A nanobody against 2,3-dihydroxy-2,3-dihydro-phenylpropionate dehydrogenase

The starting design is a 120-residue nanobody that sets all three of its binding loops, the CDRs, against a patch of helices and loops on 2,3-dihydroxy-2,3-dihydro-phenylpropionate dehydrogenase from Enterobacteriaceae. None of these binders has been made or tested; every structure and binding effect is computed.

Target sequence: MSDLHNESIFITGGGSGLGLALVERFIEEGAQVATLELSAAKVASLRQRFGEHILAVEGNVTCYADYQRAVDQILTRSGKLDCFIGNAGIWDHNASLVNTPAERLETGFHELFNVNVLGYLLGAKACAPALIASEGSMIFTLSMADISSSTLTGA

Starting nanobody: DVQLVESGGGLVQAGGSLGLSCAASGTDISFFPMGWYRQAPGKQREMVATSRRRRPTEYADSAKGRFTISRDNAKNTVYLQMNSLKPEDTAVYYCNYLKVVPGRGLKNYWGQGTQVTVSS

Predicted complex (target, then binder):
């Protein structure tokens, strides 16, 4: 049963974690999936694993031009975009709050904030013309609740 | 290259009916909104009906209850059935298609129009 047949889905950060799980599930359900991923290694892994079922684009979610390039490739391949999922910006969960200097926390927050907030805004802006035309949707993941007690108390 | 070709216009008596069609090529119309607009002499072009992919069909107040828009995705064609026609419906009727184009963004496509004349 192919619940997402012919749906064109663009998800950021599809190379690991929740993003990868979503990519796998969407492909299983018949969707045409694309992702913007910073890591060349993750892009290579996605292409090797999923072949032509994925359009993996190497790029930075804080760079508008990278989004534009990804959307153009999606439109060339699929003719439309039905859904944008802003998902990049997963917390770096290997840091201990108690043992991390305050200035490193501030630096880390700005890096995560740029990925989480700016990346979502740039993605939304780049995808908006395509989503307006297809009457599609936008989804933004909020995975900050995955900070574990071991992350907060030490690790 | 997207092309839209309207047909079905002509002269009809008031109270009569007329069916318009718009055949599209170079695109799959099932993914994007399509609609009918009209322009009477000396007036601005106005929306008549818009068939949407995921939202309810829209009609201008002047068309509600008399006009019906429909699609045949297999023929890549959109239709406008016009009933209970009035002299005020006299206009050039245009097919409209809105598509996103790589590198260009949103682009409106228009047909050349087909004349509808309603005589009293």
């Amino acid at each position: 049963m192919s619940d997402l047949h012919n749906e064109s889905i663009f998800i950021t950060g599809g190379g690991s974690g929740l993003g990868l799980a979503l990519v796998e599930r969407f492909i299983e359900e018949g969707a045409q999936v694309a992702t913007l991923e910073l890591s060349a290694a993750k892009v290579a892994s996605l292409r090797q694993r999923f072949g032509e079922h994925i359009l993996a684009v190497e790029g930075n979610v804080t760079c508008y031009a990278d989004y534009q390039r990804a959307v153009d490739q999606i439109l060339t391949r699929s003719g439309k975009l039905d859904c944008f999922i802003g998902n990049a910006g997963i917390w770096d969960h290997n840091a201990s709050l108690v043992n991390t200097p305050a200035e490193r926390l501030e630096t880390g927050f700005h890096e995560l904030f740029n990925v989480n907030v700016l990346g979502y805004l740039l993605g939304a802006k780049a995808c908006a013309p395509a989503l307006i035309a297809s009457e599609g949707s936008m989804i933004f993941t909020l995975s900050m609740a995955d900070i574990s007690s071991s992350t907060l108390t030490g690790a | 290259d997207v092309q839209l070709v309207e047909s079905g216009g002509g002269l009809v008596q008031a109270g009569g009916s007329l069916g318009l069609s718009c055949a599209a090529s170079g695109t799959d119309i099932s993914f994007f909104p399509m609609g009918w607009y009209r322009q009477a002499p000396g007036k601005q072009r106005e929306m008549v009906a818009t068939s949407r992919r995921r939202r309810p069909t829209e009609y201008a107040d002047s068309a509600k209850g008399r006009f019906t828009i429909s699609r045949d995705n297999a023929k890549n064609t959109v239709y406008l059935q016009m009933n209970s026609l009035k002299p005020e419906d006299t206009a050039v009727y245009y097919c409209n298609y809105l598509k996103v184009v790589p590198g260009r963004g949103l682009k409106n496509y228009w047909g050349q129009g087909t004349q509808v004349t309603v005589s009293s």

Numbering runs sequentially along each chain, without an antibody scheme. In CDR1, Phe31 and Phe32 lean on target Lys80, and Phe32 also meets target Ala133. CDR2 carries four arginines, Arg52 to Arg55, facing the target's acidic Glu7, Asp82 and Glu135. In CDR3, Val100, Pro102 and Leu106 cover a nonpolar patch formed by target Leu75, Pro129, Ala130 and Ala133, while the Gly103 backbone hydrogen-bonds to target Asp72. Each mutant of the nanobody is built from the running best and compared with it.

Q: What does Arg53Tyr do in CDR2?

A: It is predicted to weaken binding greatly. Arg53 forms a salt bridge with target Asp82 and a hydrogen bond to the backbone of target Ser134. With tyrosine, no reliable pose emerges, plausibly because a neutral ring cannot replace the charge pair.

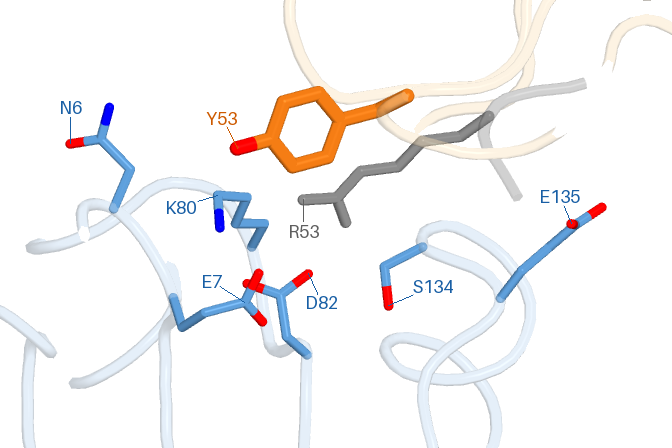
Arg53Tyr near target Asp82, Ser134 and Glu135, with the old side chain gray, the new one orange and target residues blue. The close-ups each come from a single predicted structure, whose polar contacts are dashed; the description keeps to bonds found in a majority of the models.

Q: How does Phe31Pro + Pro102Leu fare?

A: It comes out far behind in the prediction, with no trustworthy placement. Phe31 normally rests on target Lys80, and Pro102 on target Asp72 and Leu75. Proline restricts the backbone, so adding one and removing another could disturb both loops.

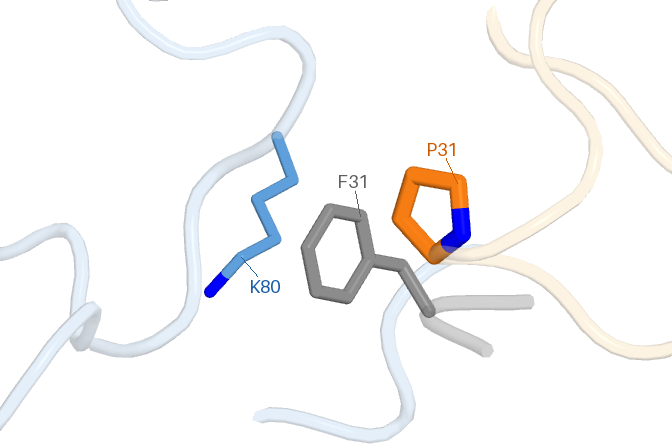
Phe31Pro beside target Lys80.

Q: What about Arg53Tyr + Val100Asn?

A: Predicted affinity decreases sharply, and the pose is uncertain. Asparagine puts a polar amide where valine covers the target's nonpolar patch. That looks unfavorable, but Arg53Tyr causes a large drop alone, so the cost of Val100Asn is unknown.

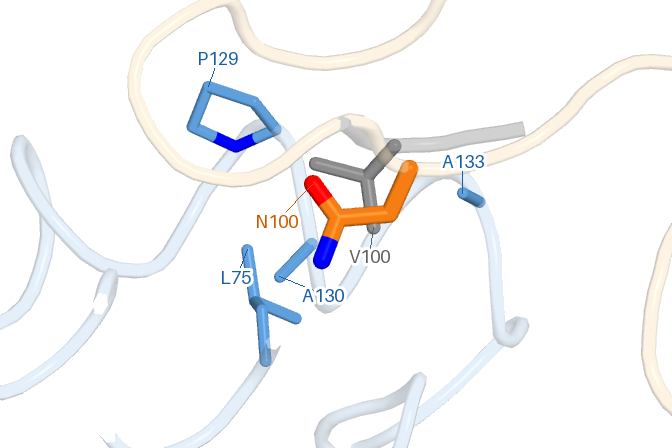
Val100Asn laid onto the earlier design's pose, among target Leu75, Pro129, Ala130 and Ala133.

Q: What happens with Ser30Ile + Pro33Lys + Val101Phe?

A: This is a much poorer predicted binder, with no convincing pose. Originally Ser30 has no stable contact, Pro33 only grazes target Ala133 and Glu135, and Val101 brushes target Leu75. Such light contacts do not explain the drop.

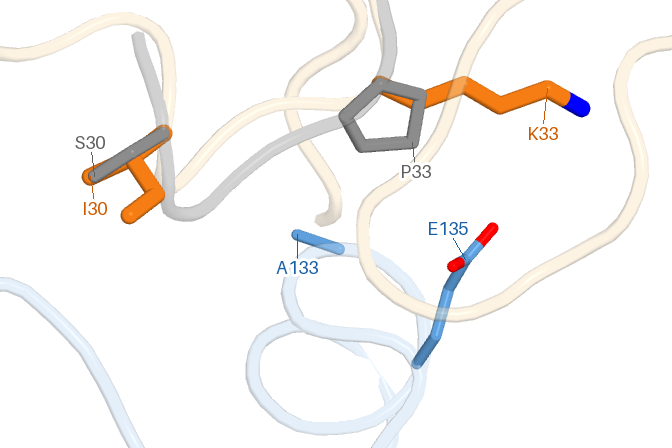
Pro33Lys and Ser30Ile laid onto the earlier design's pose, with target Ala133 and Glu135.

Q: Where does Phe32Val + Arg52Tyr + Arg55Asp land?

A: It is predicted to bind far worse and cannot be placed reliably. Valine shrinks the side chain lying against target Lys80 and Ala133. Tyrosine removes the charge that pairs Arg52 with target Glu135, and Asp55 would bring a negative charge beside that same acid. Any of these could contribute.

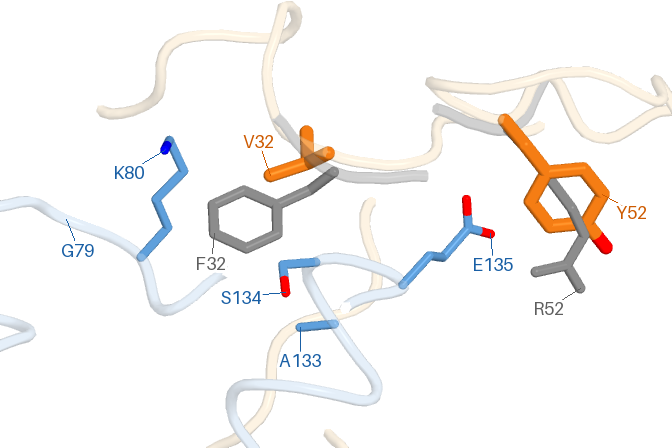
Phe32Val and Arg52Tyr laid onto the earlier design's pose, with target Lys80, Ala133 and Glu135.

Q: How does CDR3 respond to Val100Leu + Pro102Leu + Leu106His?

A: Predicted affinity falls steeply, leaving no clear pose. All three original residues touch the nonpolar patch. The leucines may crowd it, and histidine may be too polar for target Pro129 and Ala133, but their effects cannot be separated.

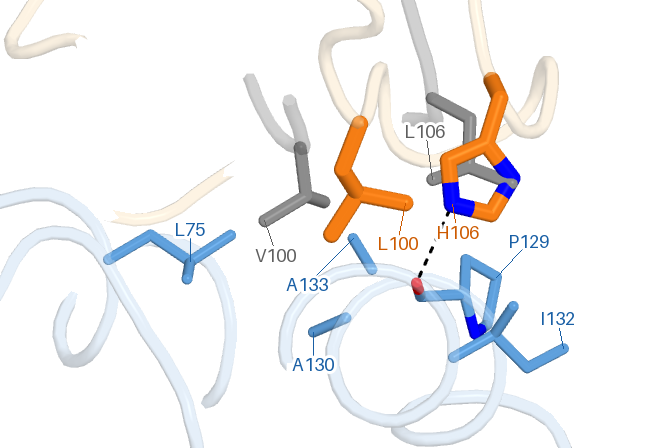
Val100Leu and Leu106His with target Leu75, Pro129, Ile132 and Ala133.

Q: What does Phe31Glu + Arg55Asn change?

A: Predicted binding is essentially unchanged, and the pair is not kept. Glu31 touches target Lys80, as phenylalanine does, and adds a hydrogen bond to target Asn6. Asn55 trades arginine's packing against target Glu135 for hydrogen bonds to it. Both positions seem tolerant, though opposing effects could cancel.

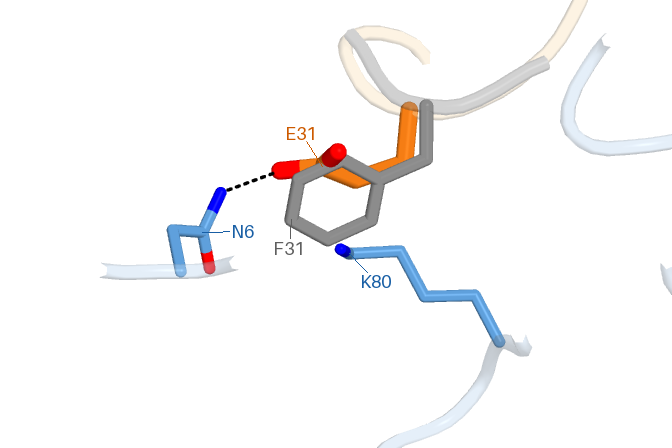
Phe31Glu with target Asn6 and Lys80.

Q: And Ser30Ile + Val100Leu?

A: The pair is predicted to weaken binding severely, and no dependable pose results. Ser30 makes no lasting contact, whereas Val100 sits among target Leu75, Pro129, Ala130 and Ala133. Crowding by leucine is a reasonable suspicion, although neither substitution is tried alone.

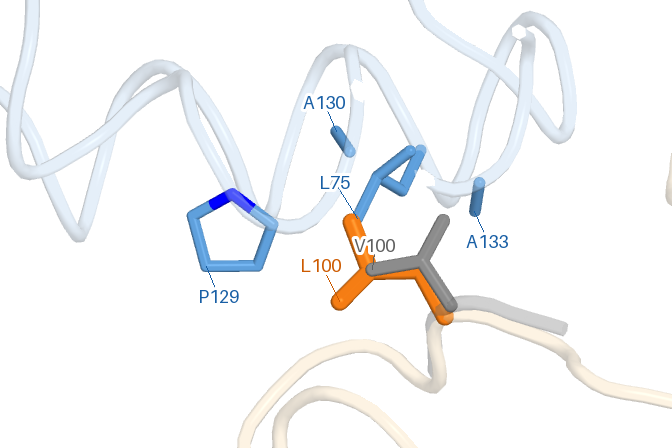
Val100Leu among target Leu75, Pro129, Ala130 and Ala133.

Q: What follows from Arg52Asn + Pro102Tyr + Gly103Asn?

A: The mutant comes out far behind in the prediction, its placement unresolved. Asn52 cannot keep the salt bridge to target Glu135. Proline and glycine often shape tight turns, so replacing them may also spoil the backbone hydrogen bond to target Asp72.

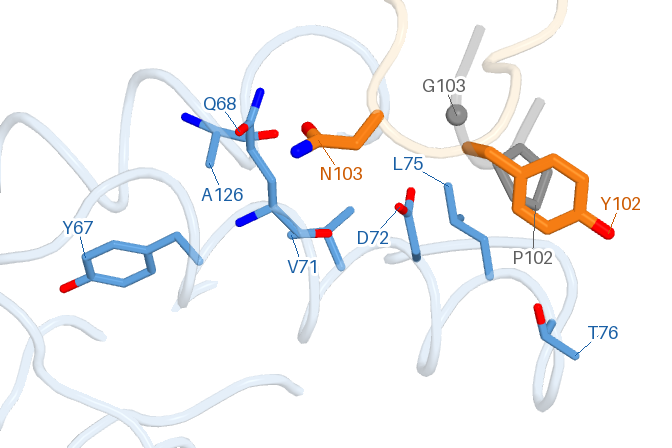
Pro102Tyr and Gly103Asn near target Asp72, Leu75 and Thr76.

Q: How does Val100Ala + Arg104Tyr fare?

A: It is predicted to bind better and becomes the running best. Ala100 keeps valine's contacts with target Leu75 and Ala130 but gives up those with Pro129 and Ala133. Position 104 has no steady contact before or after. A smaller residue at 100 may let the loop sit more comfortably, which fits the leucine and asparagine mutants, but the gain belongs to the pair.

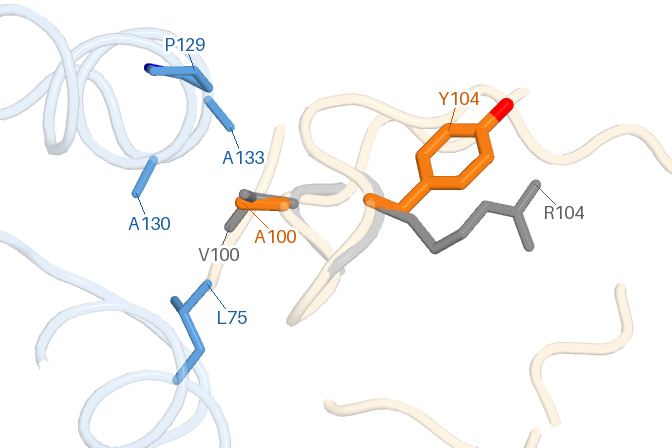
Val100Ala and Arg104Tyr with target Leu75, Pro129, Ala130 and Ala133.

Q: What does Phe32Tyr do in CDR1?

A: Predicted affinity increases, and Tyr32 joins the running best. The ring still lies against target Lys80, Ala133 and Ser134, and the residue now hydrogen-bonds to the backbone of target Gly79. The added hydroxyl probably helps by supplying a polar link without sacrificing packing.

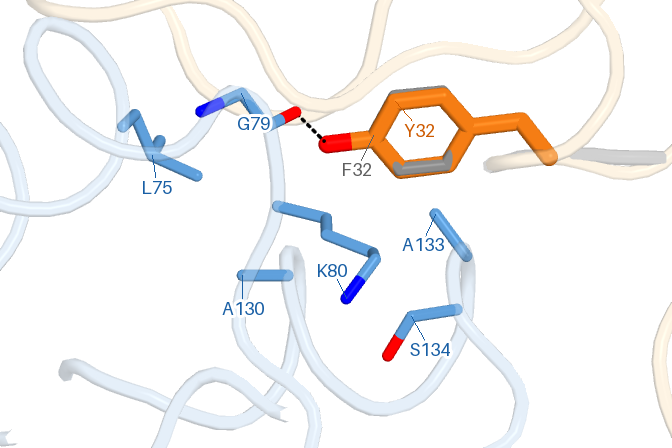
Phe32Tyr with target Gly79, Lys80, Ala133 and Ser134.

Q: What about Pro102Ile in CDR3?

A: The mutant is a poorer predicted binder. Proline touches target Asp72 and Leu75, while isoleucine keeps only Asp72. Both side chains are nonpolar, so proline's compact ring or constrained backbone probably matters here.

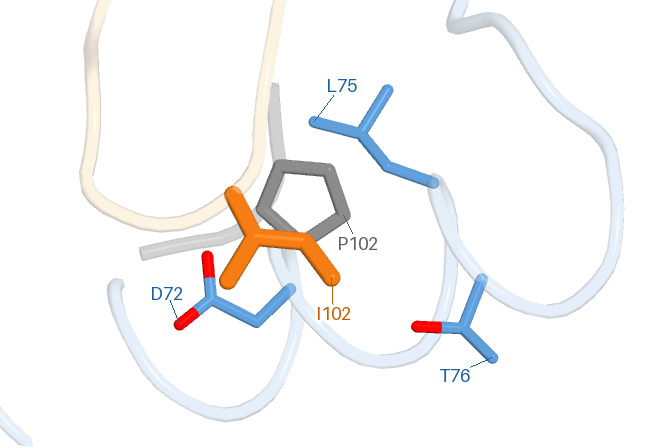
Pro102Ile beside target Asp72, Leu75 and Thr76.

Q: And Pro33Ile in CDR1?

A: It is predicted to weaken binding. Position 33 shifts its contact from target Ala133 to Glu135. Although Leu106 gains target Ile132, Phe31 loses target Gly79, and Tyr32 loses its packing with target Lys80 and Ala133. Proline may be holding the neighboring aromatic rings in place.

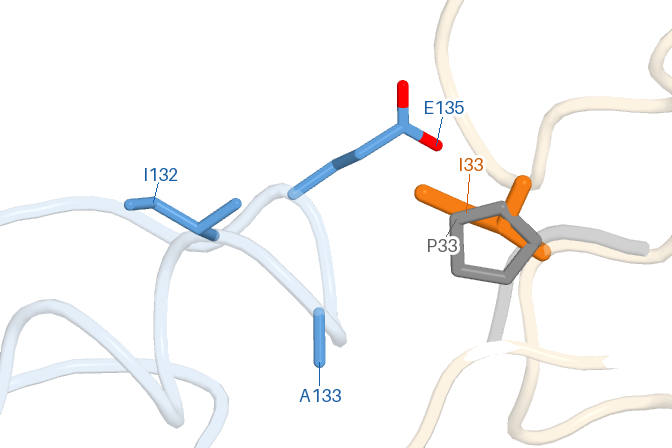
Pro33Ile with target Ile132, Ala133 and Glu135.

Q: Where does Tyr32Leu + Arg53Tyr + Leu98Gly land?

A: Far behind in the prediction, without a credible pose. Leucine lacks the hydroxyl that reaches target Gly79, and glycine might loosen CDR3, although Leu98 has no stable target contact. Arg53Tyr, already costly alone, could account for the result.

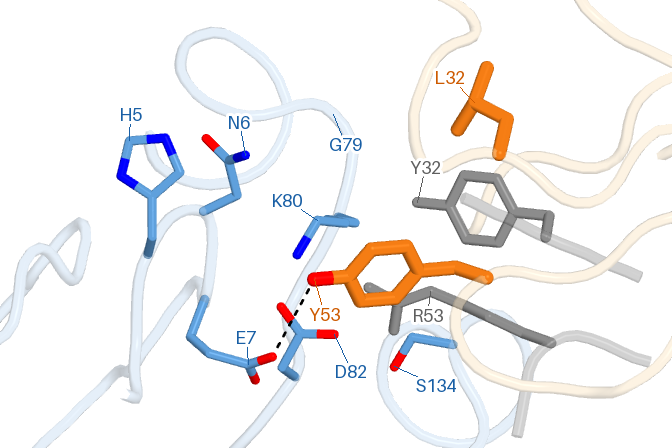
Arg53Tyr and Tyr32Leu with target Glu7, Gly79, Lys80, Asp82 and Ser134.

Q: What happens with Tyr32Phe + Gly103Pro + Leu106Arg?

A: Predicted affinity decreases. Phe32 keeps its packing but loses the hydrogen bond to target Gly79. Pro103, which has no backbone NH, loses the one to target Asp72. Arg106 holds target Pro129 and swaps Ala133 for Ile132. Elsewhere Leu98 gains target Ala133, while Phe31 and Arg53 stop resting against target Gly79 and Lys80, respectively. Undoing Phe32Tyr likely explains part of the decline.

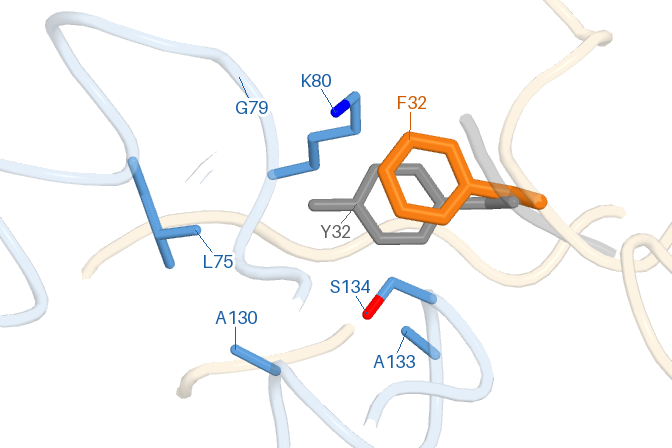
Tyr32Phe with target Gly79, Lys80, Ala133 and Ser134.

Q: How does CDR2 respond to Arg53Gln?

A: The mutant is predicted to bind worse. Glutamine removes a positive charge near target Lys80 and keeps the backbone hydrogen bond to target Glu135, and Arg54 gains a bond to that residue's backbone. However, position 53 loses its salt bridge to target Asp82, its hydrogen bond to Ser134 and its packing against Lys80. These apparently outweigh any relief from repulsion.

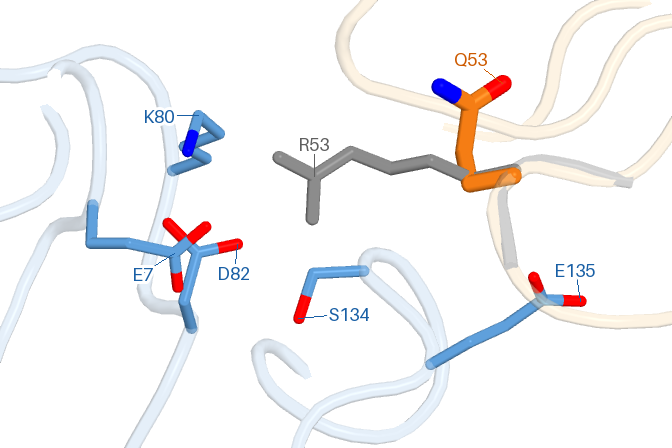
Arg53Gln with target Lys80, Asp82, Ser134 and Glu135.

Q: What does Met34Val + Arg55Lys + Leu106Ile do?

A: The combination is predicted to strengthen binding, and all three substitutions are kept. Ile106 retains target Pro129 and Ala133 and adds Ile132, while Leu98 now reaches target Ala133. Lys55 still lies against target Glu135 but loses a backbone hydrogen bond to it, and position 34 has no steady contact either way. Broader nonpolar coverage is a plausible cause, though no substitution is isolated.

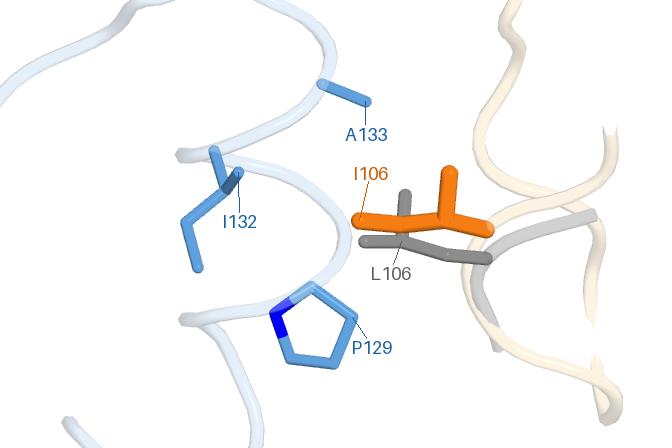
Leu106Ile with target Pro129, Ile132 and Ala133.

The best design overall is Phe32Tyr + Met34Val + Arg55Lys + Val100Ala + Arg104Tyr + Leu106Ile. It is a far better predicted binder than the start, and its interface is modelled with moderate confidence.

Final nanobody: DVQLVESGGGLVQAGGSLGLSCAASGTDISFYPVGWYRQAPGKQREMVATSRRRKPTEYADSAKGRFTISRDNAKNTVYLQMNSLKPEDTAVYYCNYLKAVPGYGIKNYWGQGTQVTVSS

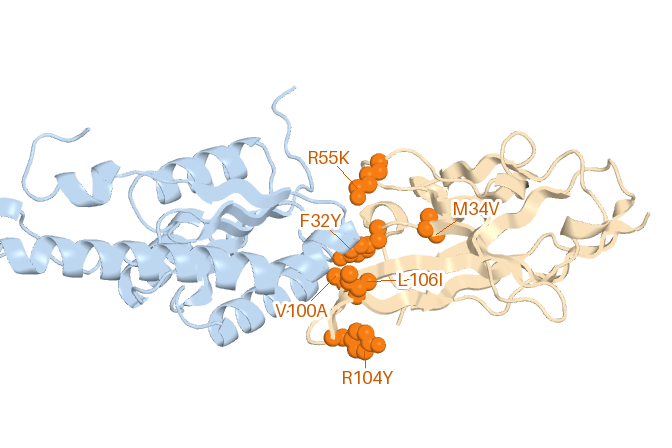
The whole final complex, with the target pale blue, the binder pale orange and side chains that differ from the start as orange spheres.

Against the target's acidic loops, the predictions favor a positive CDR2. Arg52 pairs with target Glu135, Arg53 with target Asp82, and Arg54 with target Glu7 and Asp82. The evidence is firmest for Arg53, where both tyrosine and glutamine lower predicted affinity. In CDR1 they favor tyrosine at 32, for its ring and its hydrogen bond to target Gly79, with proline beside it at 33. Positions 31 and 55 appear more forgiving.

Against the target's helices, the predictions favor a compact, nonpolar CDR3 surface: alanine at 100, proline at 102, glycine at 103 and an aliphatic residue such as isoleucine at 106. Of these, only Pro102 is supported by a single substitution. The predictions argue against neutralizing Arg53, removing the Tyr32 hydroxyl or replacing either proline, and more tentatively against putting a larger or polar side chain at 100.